The target is a peptidase YpeB-like protein from Arenicella.

Target sequence: MKHLNTLAAASSLLVATLAPIHSAQAAEVSSAGQAISICKEKAQIAHPDYKMSKSTKIREKRGVYNITLKVITEAENIKAYCKVTKDGEVSYAKA

Starting sequence of the minibinder: SEDEITEATRDYYYDKAFNEIIKILGESPEVEIMANAVVDKALAKAKTRKEFEKLFDEELEKLKEKLKNQ

A model of the two together, with the target as the first chain:
């Protein structure tokens, strides 16, 4: 396996050993805190100049979280909407 | 109007609550959950901006006192 050295460095078993936590991609989202954390991760990915974000509105209905974010970046403040289902599916969009 | 509670009014008081709660708790999703709860409780009871501001202050001080006593 000629990729073991590169896989060990870049795709370490630490990523795979975190699979129970990362297997949360199939796991239920059952708290507002979990939903908020997921939405903030999406904001960090979506905005390369991301500095921080605040969940300025949090609504839950039937296990679906609708979160409004104020995303503070180097360039501007951005309003975003993030929906997280109890199955862990996420949609993220700028307002 | 000066009596109207707008989205901008809510956003301003959310930020105020957030900034005070985070000084007590540090960074966590709980800060945002509590800041939302303070503004939402005041909004549920208030009919005017002045009433909202009064209820917001009361709810925030009650929460801060509870957090400092833990």
């Amino acid at each position: 396996m000629k990729h073991l050295n590169t896989l060990a460095a870049a795709s370490s078993l630490l990523v795979a050993t975190l699979a129970p936590i990362h297997s949360a991609q199939a796991a239920e989202v059952s708290s507002a805190g979990q939903a908020i954390s997921i939405c903030k991760e999406k904001a960090q990915i979506a905005h390369p100049d991301y500095k921080m974000s605040k969940s300025t509105k949090i609504r839950e209905k039937r296990g679906v979280y609708n979160i409004t974010l104020k995303v503070i970046t180097e360039a501007e403040n951005i309003k975003a909407y993030c929906k997280v289902t109890k199955d862990g599916e996420v949609s993220y969009a700028k307002a | 109007s000066e009596d109207e509670i707008t989205e901008a009014t809510r956003d301003y008081y959310y930020d105020k609550a957030f900034n005070e709660i985070i000084k007590i708790l540090g960074e966590s999703p709980e800060v945002e959950i509590m800041a939302n709860a303070v503004v939402d409780k005041a909004l549920a009871k208030a009919k005017t901006r002045k009433e909202f501001e009064k209820l917001f202050d009361e709810e925030l001080e009650k929460l801060k006192e509870k957090l400092k006593n833990q």

All structures and binding effects described here are computed predictions, not measurements.

The first round tests D15E/F18W, and the predicted verdict is an improved binder. Both replacements lie on the binder's first helix. E15 keeps the salt bridges that D15 makes with target K54 and K70, using a side chain one carbon longer. F18 rests against target K54, while the larger W18 covers M52 as well. Elsewhere, binder E7 gains a salt bridge to target K57 and binder Y14 loses contact with K54. Methionine and the hydrocarbon stem of lysine suit a broad aromatic ring, which may explain the gain, though neither replacement is tested alone. This variant becomes the current lead.

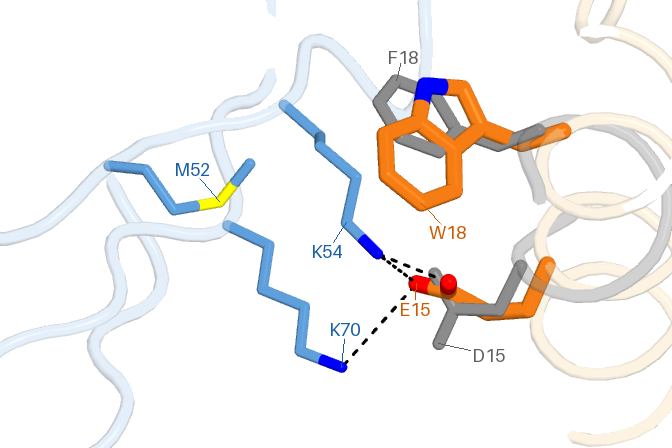
D15E/F18W beside target M52, K54 and K70, with old side chains in gray, new ones in orange and target residues in blue. Throughout, dashed lines are the polar contacts of just the one model drawn; the text counts only contacts that most of the models share.

The E15L/I33M variant is predicted to lose much of its affinity. In the lead, binder E15 pairs with target K54 and K70, and I33, on the second helix, sits against A32 and I36 of a target helix. Leucine cannot pair with lysine, and methionine trades a compact branched shape for a long, flexible one. The variant has no reliable placement on the target, so its contacts are unknown and either replacement could be responsible.

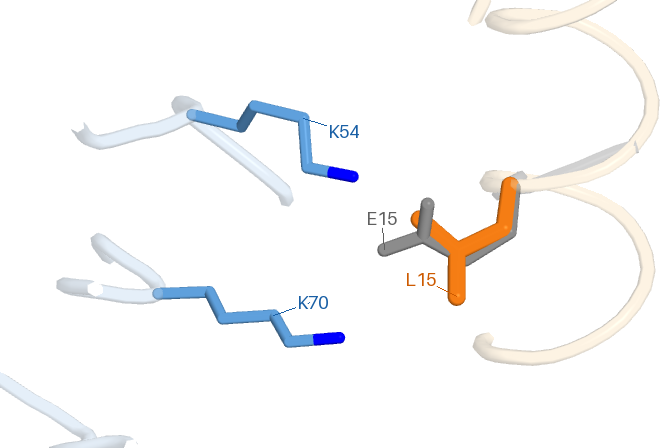
E15L near target K54 and K70, with the variant overlaid on the earlier design's pose.

In the modelled complex, R10A/I33L binds far less favorably than the current lead. Binder R10, on the first helix, hydrogen-bonds to the backbone of target T56 and lies along K57, although it also brings its positive charge near target R59. Alanine removes that likely repulsion along with the useful contacts. Leucine at binder position 33 stays hydrophobic but moves the branch point, which could spoil the fit against target A32 and I36. No dependable binding arrangement emerges to test either idea.

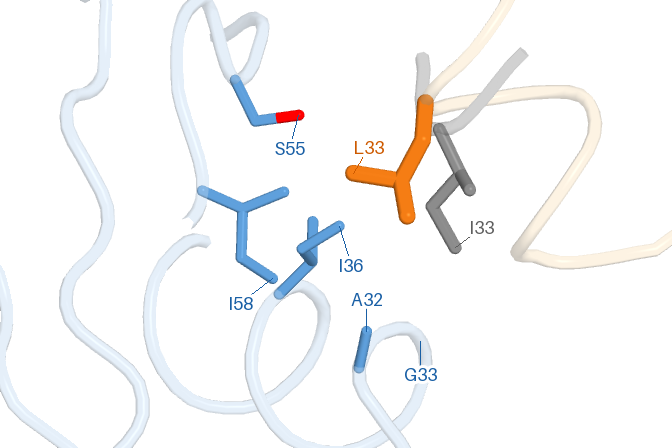
I33L among target A32, G33, I36, S55 and I58.

With W18D/I33W, a large share of the predicted affinity is lost. Aspartate at binder position 18 might seem a good partner for target K54, but it gives up the ring that covers both K54 and M52. Tryptophan at binder position 33 puts a much bulkier group where isoleucine meets the target helix. Lost cover and crowding are both plausible causes, but the model cannot place this variant with confidence.

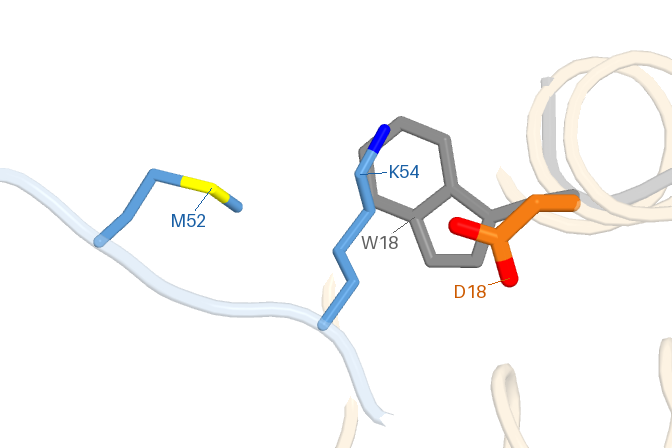
W18D near target M52 and K54, with the variant superimposed on the earlier design's pose.

Relative to the current lead, P29M/E32W makes a far poorer predicted binder. Both positions are on the binder's second helix, where P29 touches target I36. Binder E32 forms a salt bridge with target K40, leans on K54, and hydrogen-bonds to both the side chain and the backbone of S55. Tryptophan cannot reproduce that carboxylate network, and methionine lacks proline's rigidity. The docking is too uncertain to show what either new residue does.

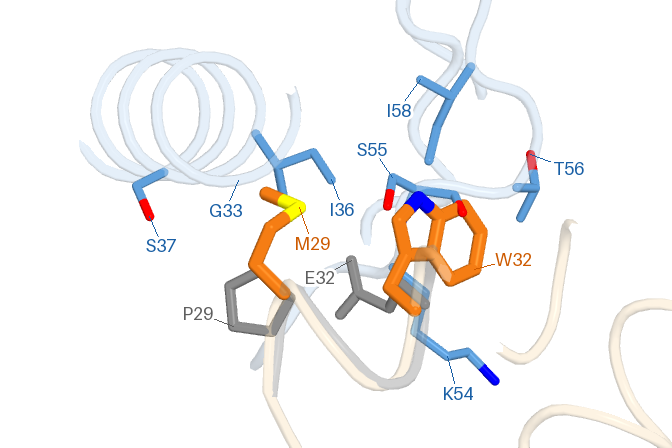
P29M/E32W, overlaid on the earlier design's pose, with target G33, I36, S37, K54, S55, T56 and I58.

Swapped into the current lead, R10A/E15W severely impairs predicted binding. The pair removes two polar attachments from the binder's first helix: the hydrogen bond from R10 to the target T56 backbone, and the salt bridges from E15 to target K54 and K70. Tryptophan can lie against lysine in principle, but no trustworthy complex results here.

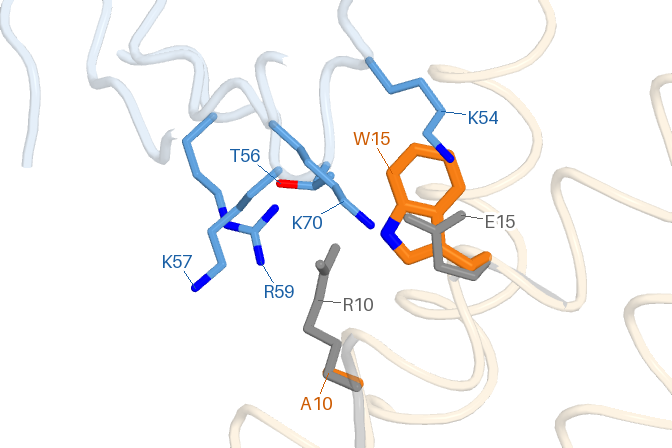
R10A/E15W, laid onto the earlier design's pose, near target K54, T56, K57, R59 and K70.

For E27D/I33T, the computed verdict is a greatly impaired binder. Binder E27 sits in a loop and only grazes target M52, so shortening it appears to give up little. Threonine at binder position 33 keeps isoleucine's branching but is smaller and brings a hydroxyl to the nonpolar target residues A32 and I36. That makes I33T the likelier cause, although it is not isolated and the variant's position on the target is unresolved.

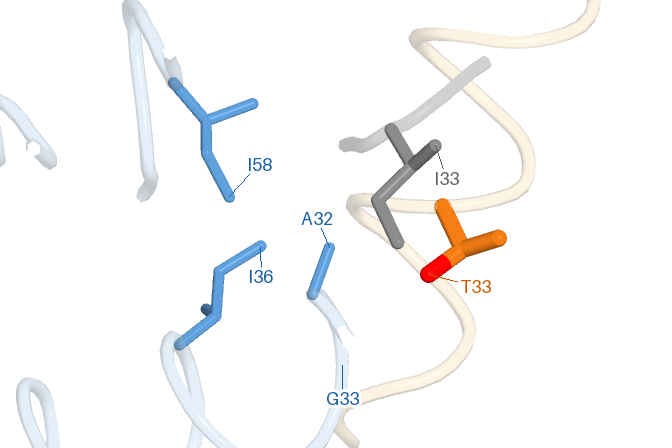
I33T beside target A32, G33, I36 and I58.

The E32V/I33T variant also loses heavily in predicted affinity. Valine at binder position 32 can make neither the salt bridge to target K40 nor the hydrogen bonds to S55, while the neighboring threonine offers less hydrophobic surface to target A32 and I36. Adjacent polar and nonpolar attachments are probably weakened together, and again no credible docking is found.

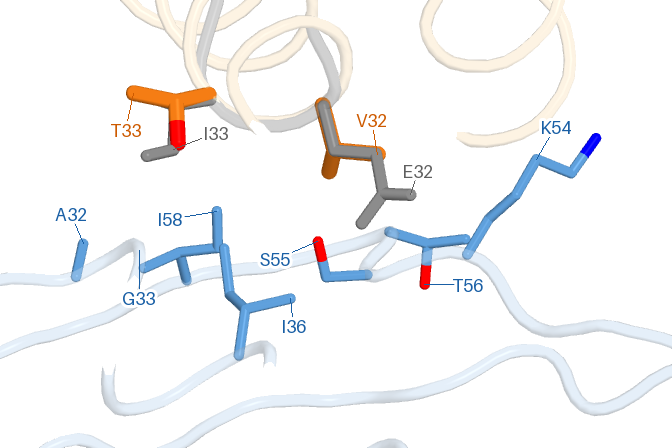
E32V/I33T on the earlier design's pose, with target A32, G33, I36, K54, S55, T56 and I58.

Modelled with the target, E7L/Y14F binds much less favorably than the current lead. This time the new contacts can be read. On the binder's first helix, E7 has a salt bridge to target K57, whereas L7 finds no lasting partner. Binder F14 lacks tyrosine's hydrogen bond to the target S55 backbone, but stays against S55 and T56 and adds contact with K54. Each replacement removes a polar interaction, so this round alone cannot apportion the loss.

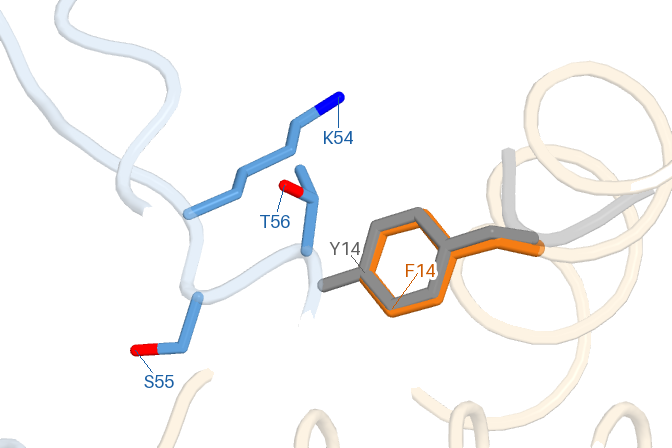
Y14F against target K54, S55 and T56.

As a result of E15A/E32D, predicted affinity falls steeply. Alanine at binder position 15 has no charge to offer target K54 and K70. Aspartate at binder position 32 keeps the charge that serves target K40 and S55, but with a shorter reach. Chemically, E15A is the harsher change, though the complex is too poorly defined to show whether D32 still meets its partners.

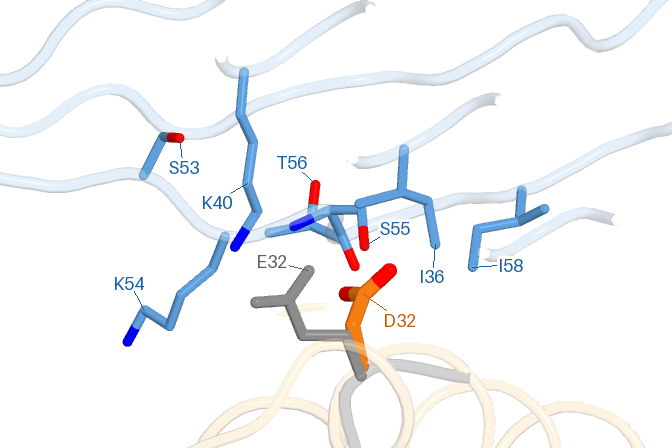
E32D, superimposed on the earlier design's pose, among target I36, K40, S53, K54, S55, T56 and I58.

Compared with the current lead, Y14F/E32D makes a better predicted binder. Binder F14 again gives up the hydrogen bond to the target S55 backbone and lies across K54, S55 and T56. Binder D32 retains the salt bridge to target K40 and the hydrogen bonds to S55, and now nestles against S55 instead of K54. Binder R10 loses its contact with target K57. The smaller side chains may fit more snugly around S55, but the gain belongs to the pair, which is carried forward in the new lead. Since both replacements appear in earlier losing variants, suspicion for those losses shifts toward E7L and E15A.

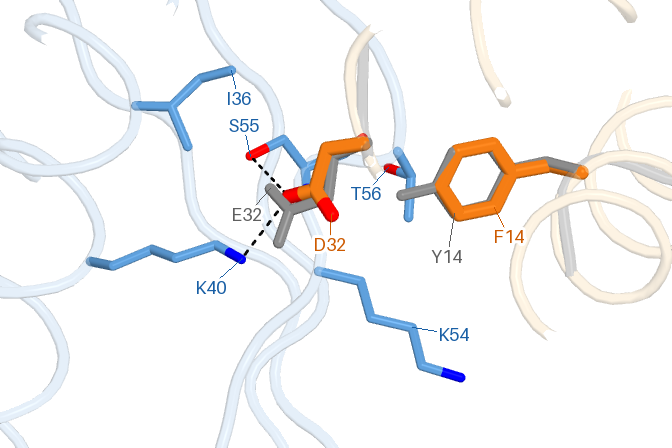
Y14F/E32D with target I36, K40, K54, S55 and T56, the old binder being laid onto the new pose.

Introduced into this lead, P29T/D40G impairs predicted binding. Binder T29 touches target G33 and I36 just as P29 does. At the other end of the interface on the second helix, binder D40 loses its salt bridge to target R59, and glycine makes no persistent contact. The missing bridge is the more visible explanation, although glycine may also loosen the helix.

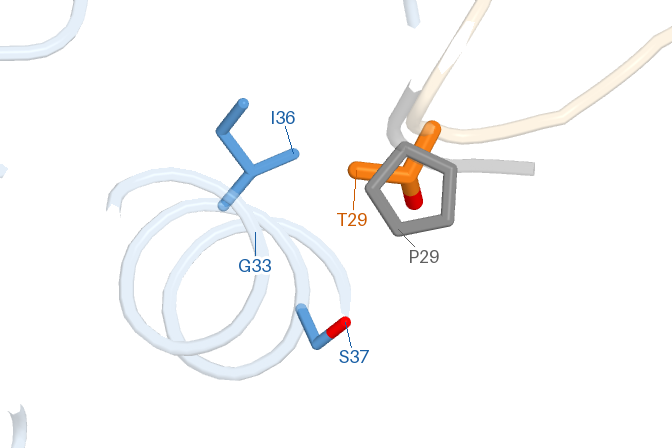
P29T beside target G33, I36 and S37.

The predicted verdict on P29A/D40F is a much weaker binder. Binder A29 keeps contact with target I36 but not G33, and binder F40 gains nothing in exchange for the salt bridge to target R59. Binder R10 also loses its hydrogen bond to the target T56 backbone, and its charge now sits near target K57 instead of R59. This wider disturbance may explain why the loss exceeds that of the previous round.

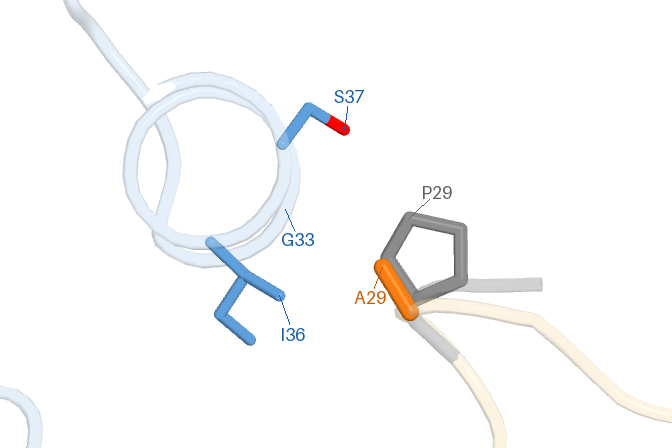
P29A beside target G33, I36 and S37.

The R10A/D32N variant is expected to lose a great deal of affinity. Asparagine is about the size of binder D32 and could still hydrogen-bond to target S55, but it cannot form the salt bridge with K40. Alanine again removes binder R10's link to the target T56 backbone. With no settled placement for the variant, the two effects cannot be separated.

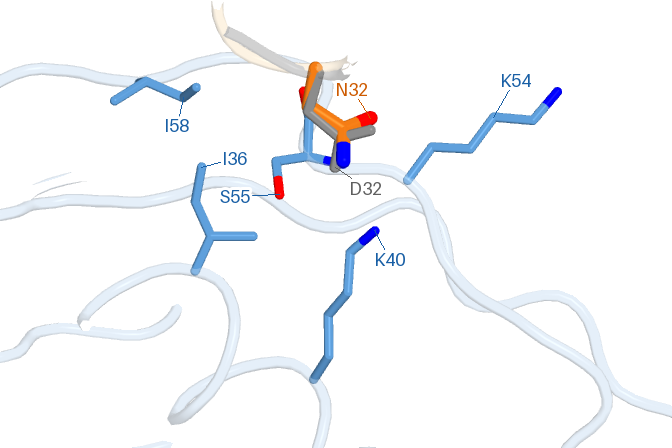
D32N, overlaid on the earlier design's pose, near target I36, K40, K54, S55 and I58.

In the computed complex, K66F/Q70L binds about as favorably as the current lead. Binder position 66 lies on the third helix and position 70 at the end of the chain, and neither engages the target steadily before or after replacement. Hydrophobic groups with nothing to rest against apparently add little, so the lead is unchanged.

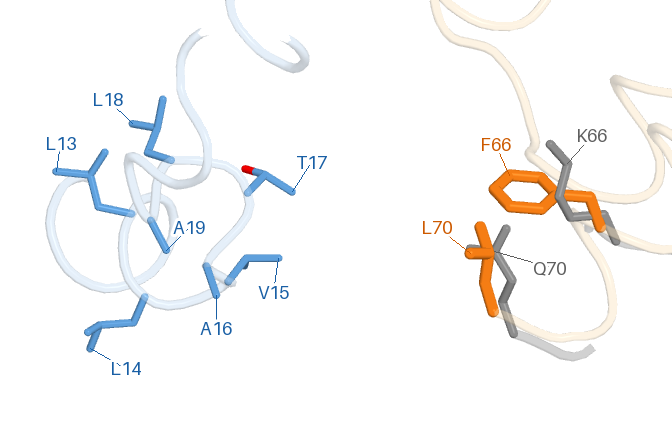
K66F/Q70L, shown with target L13, L14, V15, A16, T17, L18 and A19.

With R10D/Q70H, predicted affinity is lost. Reversing the charge at binder position 10 looks attractive beside target K57 and R59, but the short aspartate only brushes K57, forms no salt bridge and gives up the hydrogen bond to the T56 backbone. Binder H70, like the glutamine before it, has no stable target contact. Arginine's reach therefore seems worth more than its charge costs, although a complex can still be modelled without it.

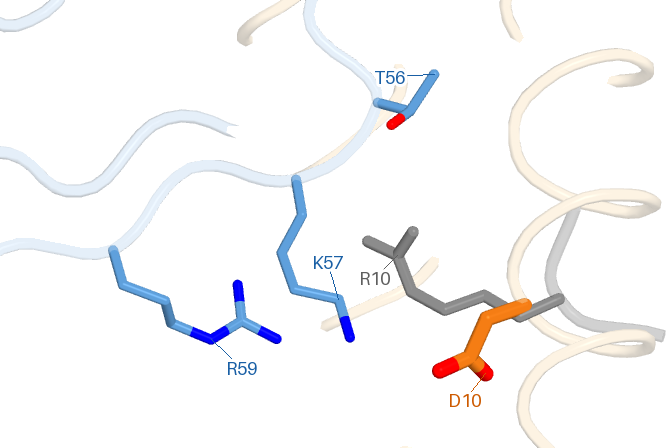
R10D near target T56, K57 and R59.

Relative to the current lead, F14W/N36L is predicted to be a far poorer binder. Binder W14 covers the same target residues as F14, namely K54, S55 and T56. On the second helix, binder L36 stays against target K57 and I58 but cannot make asparagine's hydrogen bond to the S55 backbone. Target R59 also loses its salt bridge with binder D40 and its proximity to R10. Leaving a backbone group without its partner may be costly, and the larger ring may contribute by nudging the binder.

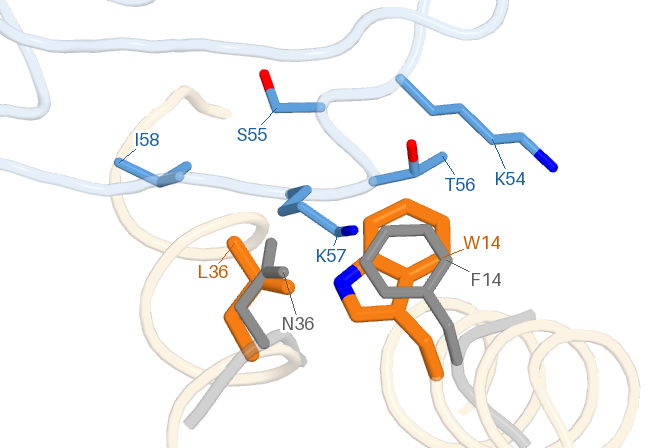
F14W/N36L against target K54, S55, T56, K57 and I58.

Placed in the current lead, E7L/L25Y greatly impairs predicted binding. Binder E7 pairs with target K79 in this lead, and leucine again finds no steady partner. Position 25, late in the binder's first helix, has no consistent target contact as either leucine or tyrosine. The binder shifts on the target, the salt bridge from binder D40 to target R59 breaks, and binder R10 no longer sits near R59. Both variants carrying E7L fare badly, suggesting that this acid helps hold the binder in position.

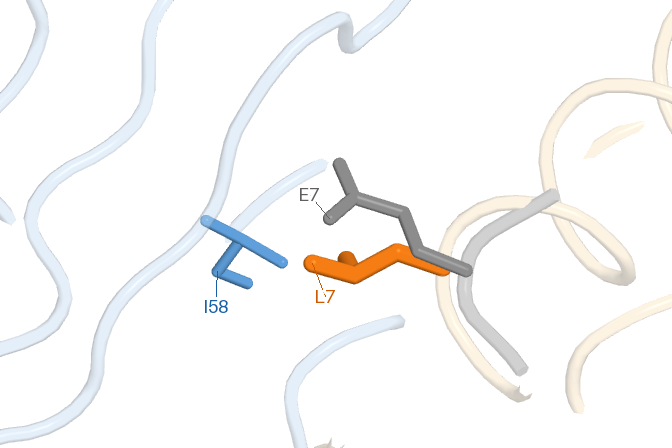
E7L with target I58, the old binder being laid onto the new pose.

The best design overall carries Y14F/D15E/F18W/E32D. It is predicted to bind far better than the starting design, and its interface is modelled with confidence.

Final sequence: SEDEITEATRDYYFEKAWNEIIKILGESPEVDIMANAVVDKALAKAKTRKEFEKLFDEELEKLKEKLKNQ

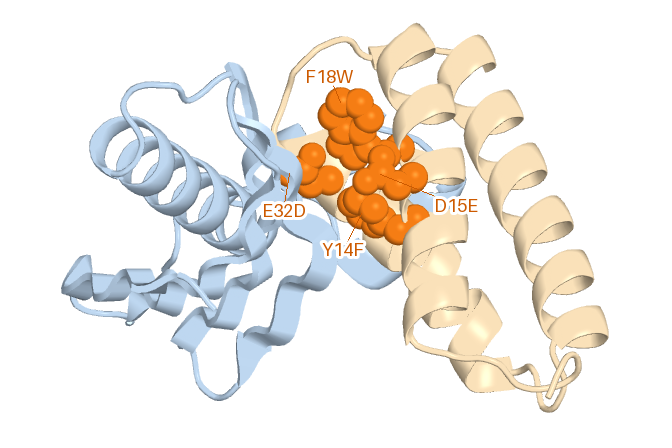
The whole final complex, with the target in pale blue, the binder in pale orange and the side chains that differ from the start as orange spheres.

The predictions favor a binder that answers this target's positive charges with well-placed acids: E7 for target K79 or K57, E15 for target K54 and K70, D32 for target K40, and D40 for target R59. Every variant that removes one of these charges is predicted to bind worse. They also favor hydrogen bonds to the backbone of the target's strand, with binder D32 and N36 meeting S55 and the long binder R10 reaching T56.

The preferred nonpolar contacts are binder F14 across target K54, S55 and T56, binder W18 over target M52 and K54, and binder P29 and I33 against the target helix around A32, G33 and I36. Position 14 needs no hydroxyl when paired with D32, and no tested substitute for I33 yields a reliable complex. Because the replacements all come in pairs, these individual preferences remain inferences. On the whole, the predictions favor modest adjustments of size that preserve charge and aromatic character. They argue against trading interface acids or N36 for hydrophobic residues, shortening R10 or reshaping I33, and they show no benefit from adding hydrophobic groups away from the interface.